Side chains at the interface between a nanobody and RelE

The target was the bacterial addiction module toxin RelE: MNHKADPPRRYRIHPSNRYERDIGKLKKSGANLQKLEWVIDALVAGKVLPDRYKDHELRGILKGIRECHIAPDWLLMYRKDNQKLILLLVRTGSHRDVLGIE

The starting nanobody was: QVQLQESGGGLVQAGGSLRLSCTTSGRTLVIRVLSWFRQAPGEEREFVGAIRLSDGSTYYADSVKGRFTISRDNAKNTFYLQMNSLKTEDTAVYYCAAAVAALARYPEDYQYWGQGTQVTVSS

In silico complex, binder last:
């Protein structure tokens, strides 16, 4: 257990039911999930995402939820609970699917 | 929602072998890592080994290296723990677990868990 230092891990992941469905859709469409995995690993470690990901907090009723751009038409919506150290994966997919749905 | 179910536990003599199975169902496309953990009475849950689904690579705790092997059968949505040269110290409840991210080492990195199957190794 302790003969080498583990990297810092700030958050435990909690995927929402909608995120689970979104991943299924993306995988069926042939999306390269490695891009998403890299971003999630960085968020779990508490790293600041590079500027190209356009990571920002949403406004209005979605205040507290953040989004970043995995690719030009591929968003990840997430929330960090800093008291419980939980990374909630809310949604992922196209701008229309994630922001204009239901 | 992902469901995991272990089977194959039981009583085995030291030096013997046993194969555990874990069947996955539900929204399994979200899974990136499948792992086995074990817990003896009064102990914390201990990592046993894992398989990364992206490339099929496996890795194991030092205490089981060379004795335990993880494999999977994608057609059956099942992965296995082959346990050889069993010792009384291997007595525990064995759990399969699944993680949605590739960085998965500790129990808290895993979002989905089976109910566990008892393995008892007698001398």
């Amino acid at each position: 257990m302790n003969h080498k230092a583990d990297p810092p891990r700030r958050y435990r992941i909690h995927p929402s039911n909608r995120y689970e469905r979104d991943i299924g859709k993306l995988k069926k469409s042939g999306a390269n999930l490695q891009k998403l995995e890299w971003v999630i690993d960085a968020l779990v470690a508490g790293k600041v995402l590079p500027d190209r990901y356009k990571d920002h907090e949403l406004r209005g009723i979605l205040k507290g939820i953040r989004e970043c751009h995995i690719a030009p038409d591929w968003l990840l919506m997430y929330r960090k609970d800093n008291q419980k150290l939980i990374l909630l994966l809310v949604r992922t997919g196209s701008h229309r699917d994630v922001l204009g749905i239901e | 929602q992902v469901q995991l179910q272990e089977s194959g536990g039981g009583l085995v003599q030291a030096g013997g072998s046993l194969r555990l199975s874990c069947t996955t169902s539900g929204r399994t496309l979200v899974i990136r890592v499948l792992s086995w953990f074990r817990q003896a009475p009064g102990e914390e849950r201990e990592f046993v080994g894992a398989i990364r689904l992206s490339d099929g690579s496996t890795y194991y705790a030092d205490s089981v290296k060379g004795r335990f092997t993880i494999s999977r059968d994608n057609a059956k949505n099942t992965f296995y723990l082959q346990m050889n040269s069993l010792k009384t110290e291997d007595t525990a409840v064995y759990y399969c677990a699944a993680a949605v991210a590739a960085l998965a080492r500790y129990p808290e990195d895993y979002q989905y868990w089976g109910q566990g199957t008892q393995v008892t190794v007698s001398s």

The site spanned a helical face of RelE, including Y19, E20, I23, K27 and E37, a strand carrying R12, I13 and P15, and part of the N-terminal stretch. The nanobody's CDR1 loop met the helices, while CDR3 lay mainly along the strand and the residues before it. Numbering is sequential along each chain and follows no antibody scheme. Every structure and binding effect described here was computed, not measured. Each mutant was made from, and compared with, the best design so far, called the parent.

The mutant R32->P + L103->D + D109->Q was a poorer predicted binder than the starting design. In the parent, nanobody R32 and D109 formed salt bridges with RelE E37 and R9, and L103 grazed RelE D41. The mutant could not be placed reliably on the target. Removing both bridging charges and putting an acid near D41 could each have hurt.

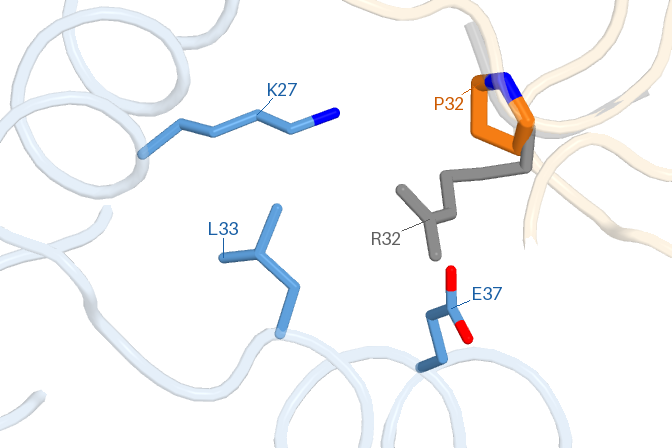
R32->P laid onto the parent's pose, with the old side chain in gray, the new one in orange, and RelE K27, L33 and E37 in blue. These views use one predicted model apiece and draw its polar contacts as dashes; the text counts only contacts that most of the models share.

With L29->I + L103->I, predicted binding was weaker. L29 in CDR1 had rested against RelE G24 and K27. Isoleucine branches closer to the backbone than leucine and may have fitted less comfortably, but there was no dependable model to show which position mattered.

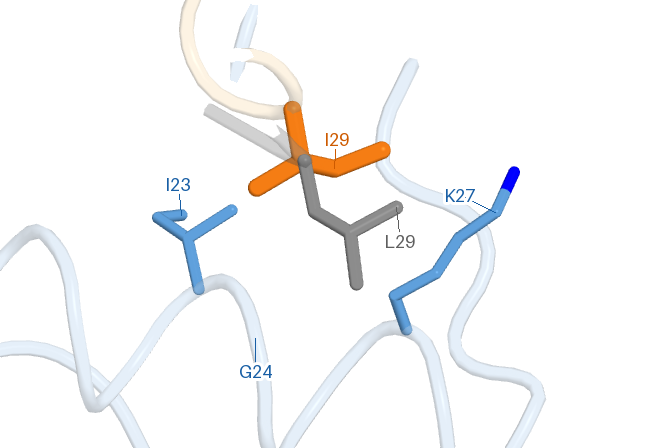
L29->I beside RelE I23, G24 and K27.

Y112->K in CDR3 was predicted to be about neutral, and the parent was kept. The tyrosine's hydrogen bond to RelE E20 became a salt bridge, and the nanobody shifted. Its T28 gained a hydrogen bond to E20 and its L29 reached RelE P15, while its Q1 and R27 lost their hold on E20. The gains and losses seem to have cancelled.

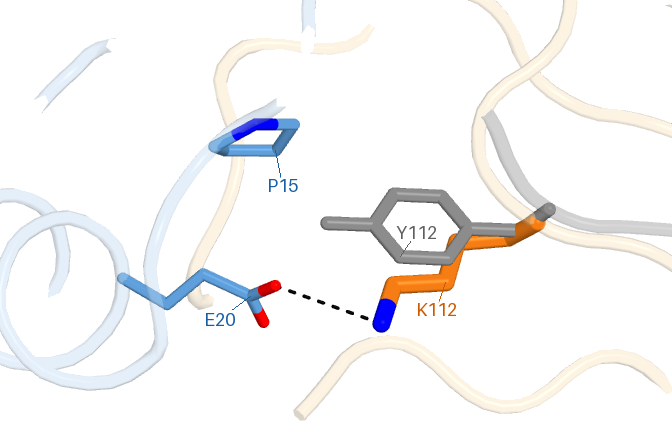
Y112->K with RelE P15 and E20.

R32->H + V100->A + Y112->T was predicted to be deleterious. The original side chains had contacted RelE E37, I13 and E20, respectively. All three replacements were shorter and may have fallen out of reach, although the mutant's position was uncertain.

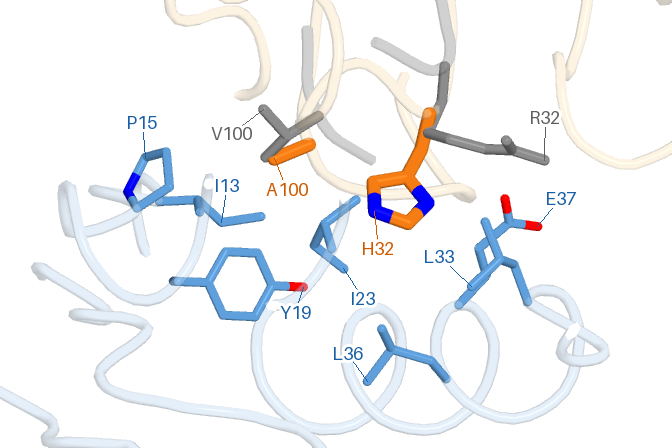
R32->H and V100->A near RelE I13, P15, Y19 and E37.

Predicted binding was weaker for A101->W + D109->E, both in CDR3. A101 had only brushed RelE I13, I40 and D41, which need not mean there was room for tryptophan. The longer acid at 109 might also have disturbed the bridge to RelE R9. No reliable structure emerged to settle this.

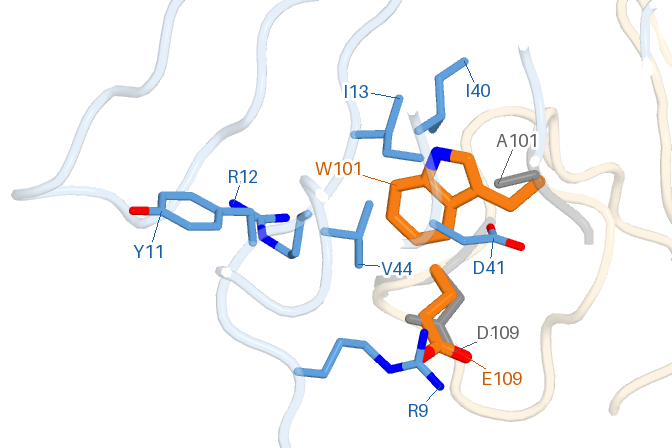
A101->W and D109->E laid onto the parent's pose, near RelE R9, I13, I40 and D41.

V30->S + Y110->F gave a poorer predicted binder. Nanobody V30 had nestled against RelE Y19 and I23, whereas Y110 had no lasting contact with the target. A polar serine would plausibly suit that hydrophobic patch badly, but the mutations were not separated and the new contacts were unresolved.

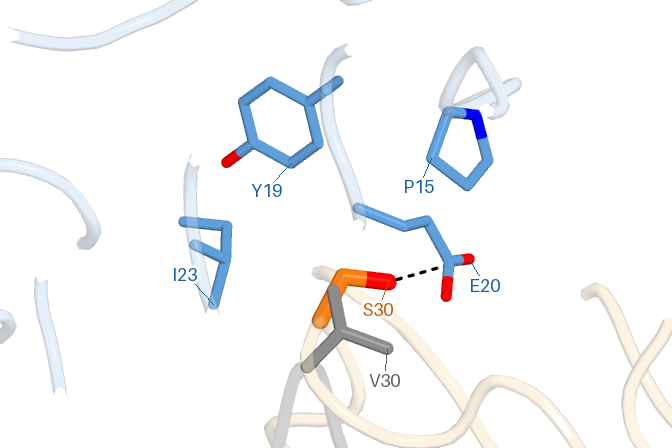
V30->S among RelE P15, Y19, E20 and I23.

The single CDR1 mutation R27->L was predicted to be deleterious. The arginine had formed a salt bridge with RelE E20, hydrogen-bonded to the backbone of N17, and lain against E20 and R21. The mutant had no clear placement, but those polar bonds were probably worth more than any relief from the like charge of R21.

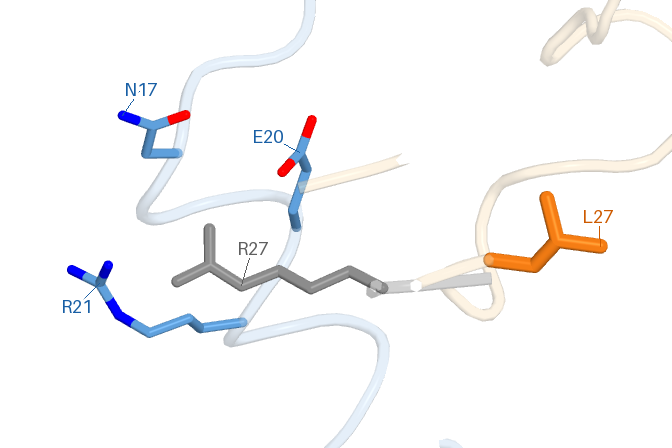
R27->L laid onto the parent's pose, with RelE N17, E20 and R21.

For A102->Y + L103->H + Y112->K, predicted binding was weaker. Nanobody A102 and L103 had both skimmed RelE D41. Since Y112->K alone had been about neutral, suspicion fell on the two new rings, or on the combination, though the model was too uncertain to show a clash.

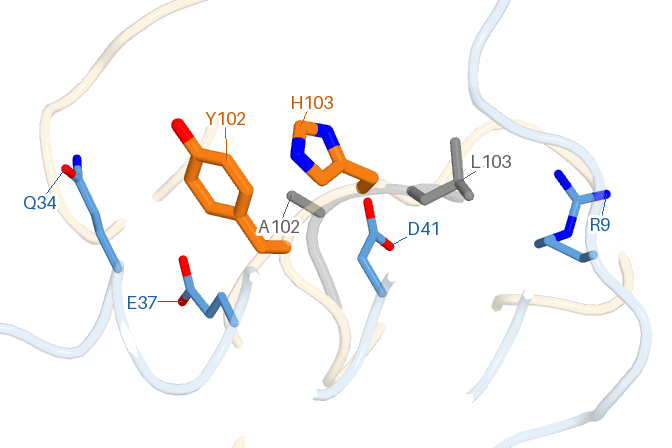
A102->Y and L103->H near RelE R9, Q34, E37 and D41.

L29->S + V30->S + E108->D was a poorer predicted binder. The serines replaced two hydrophobic CDR1 side chains on the RelE helix, while the CDR3 mutation shortened a residue lying against RelE R12. No trustworthy complex resulted. Both mutants carrying V30->S had fared worse, suggesting that position 30 needed a nonpolar side chain.

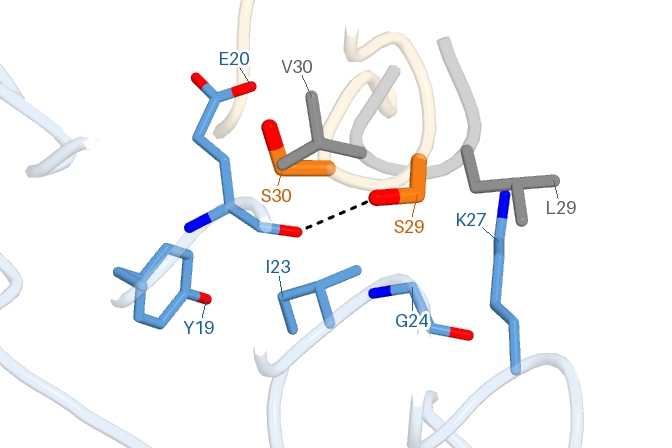
L29->S and V30->S along RelE Y19, I23, G24 and K27.

L103->F + Y112->L made predicted binding weaker. Leucine could not supply the tyrosine's hydrogen bond to RelE E20, and phenylalanine added bulk near RelE D41. Without a settled pose, either remained a possible cause.

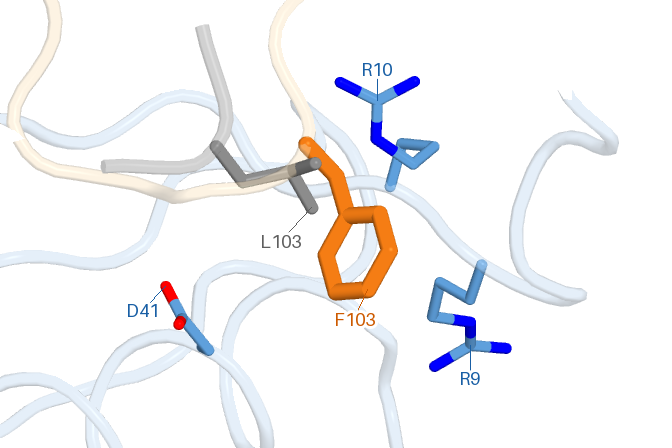
L103->F with RelE R9, R10 and D41.

V30->I left predicted binding about the same and was not kept. Where valine had touched RelE Y19 and I23, isoleucine touched P15 and E20, and nanobody R32 gained a salt bridge to RelE D41. A slightly larger hydrophobic group was apparently tolerated, with no net advantage.

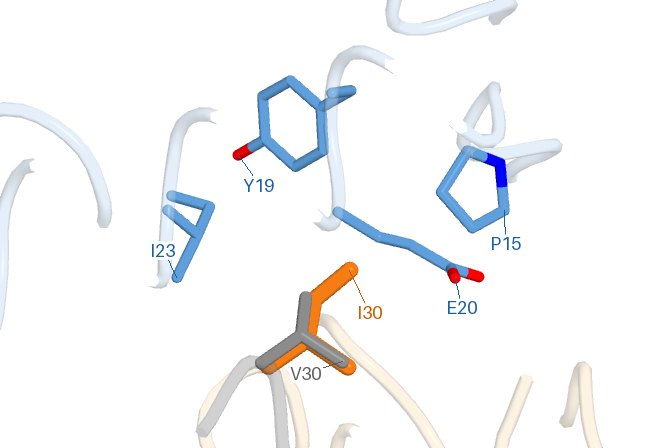
V30->I among RelE P15, Y19, E20 and I23.

R32->Y + R105->H was predicted to be deleterious. These nanobody arginines had formed salt bridges with RelE E37 and D6. Tyrosine and a mostly uncharged histidine would be poor substitutes in such pairs, although the mutant's own contacts could not be established.

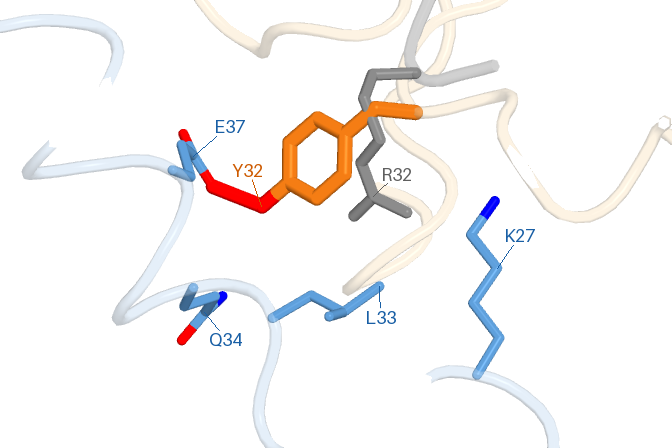
R32->Y near RelE K27, L33, Q34 and E37.

With Y106->R + E108->D, predicted binding was stronger, and this mutant became the parent. D108 still lay against RelE R12. Position 106 gave up its hydrogen bond and packing with RelE D6 and brought a positive charge close to RelE R10. Elsewhere, nanobody R105 lost its bridge to D6, and V30 gained contact with RelE E20. These contacts did not readily explain the improvement, but they suggested that D6 was dispensable.

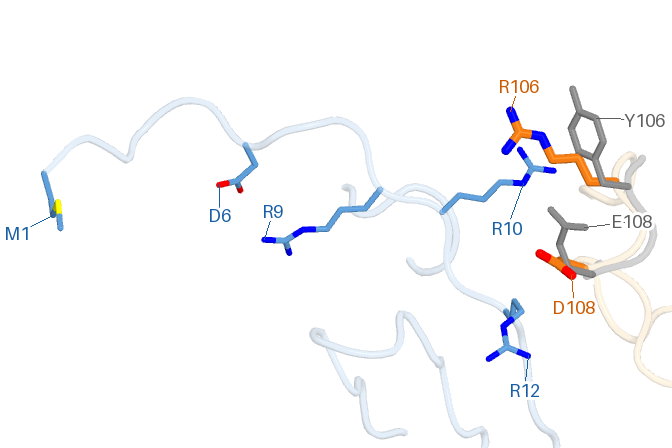
Y106->R and E108->D with RelE D6, R9, R10 and R12.

D109->A made predicted binding far weaker. In this parent, the CDR3 aspartate formed a salt bridge with RelE R10, and with alanine in its place the nanobody could no longer be positioned with confidence. As a single mutation, it pointed to that acid as an anchor on an arginine-rich stretch of RelE.

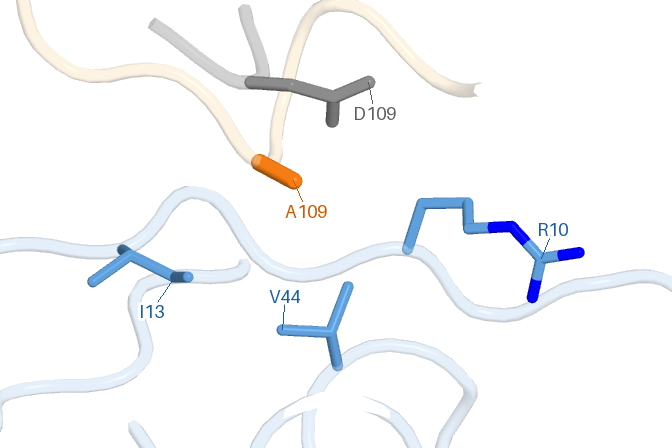
D109->A beside RelE R10, I13 and V44.

L29->A produced a far better predicted binder, which became the parent. Leucine had sat against RelE G24 and K27, and alanine sat against I23 and K27. The smaller side chain may have let CDR1 settle more comfortably on the helix. Serine, also small, had appeared here in a poorer mutant, but it was polar and came with other mutations, including V30->S.

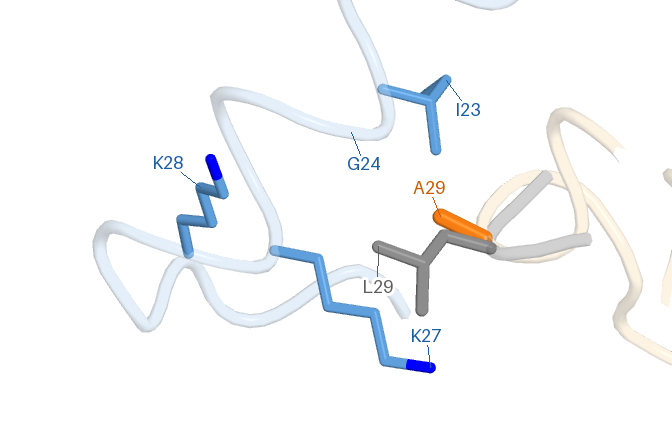
L29->A beside RelE I23, G24, K27 and K28.

A29->G + S54->Q + D108->T was predicted to be beneficial, and all three were kept. G29 made a backbone hydrogen bond to RelE K27 in place of alanine's packing. In CDR2, S54 had grazed RelE Q34, while Q54 made no steady contact. T108 stayed against RelE R12 despite losing its charge. Nanobody R32 switched its salt bridge from RelE E37 to D41, R106 came to rest on RelE R10, and L103 lost contact with D41. Glycine's flexibility may have helped, but no single mutation could be credited.

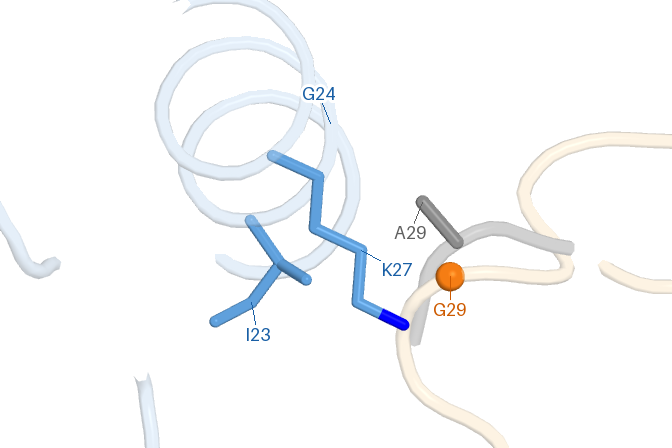
A29->G beside RelE I23, G24 and K27.

That mutant was the best design overall and a far better predicted binder than the start, with a confidently modelled interface. It differed from the start by L29->G + S54->Q + Y106->R + E108->T, and its sequence was: QVQLQESGGGLVQAGGSLRLSCTTSGRTGVIRVLSWFRQAPGEEREFVGAIRLQDGSTYYADSVKGRFTISRDNAKNTFYLQMNSLKTEDTAVYYCAAAVAALARRPTDYQYWGQGTQVTVSS

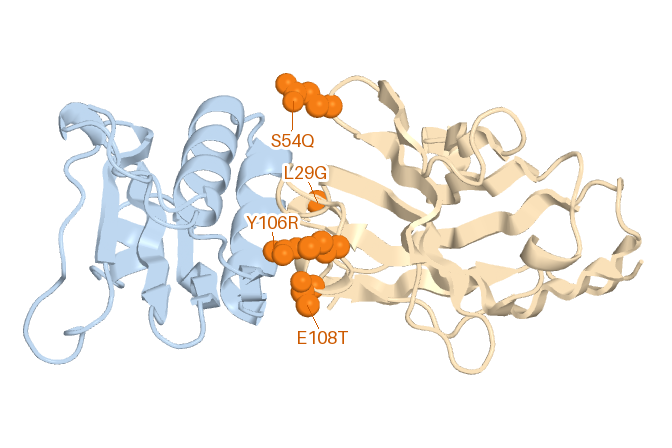
The whole final complex, with RelE in pale blue, the nanobody in pale orange, and side chains that differ from the start as orange spheres.

On RelE's helical face, the predictions favored a very small residue at nanobody position 29, with the clearest evidence for alanine and with glycine in the best design. Beside it they favored valine or isoleucine at 30. Arginine at 27 paired with RelE E20, which also accepted a tyrosine or lysine at nanobody position 112. Arginine at 32 reached RelE E37 or D41, although its replacements were only tested alongside other mutations.

In CDR3, the predictions most clearly favored aspartate at 109, facing RelE R10. Nanobody V100 and Q111 lay against RelE I13, with Q111 bonding to its backbone, and position 108 did not need a charge to sit on RelE R12. The clearest things to avoid were nonpolar replacements for nanobody R27 and D109. Evidence from combined mutations also argued, less firmly, against serine at 30, losing the arginine at 32, and aromatic rings at 101 to 103.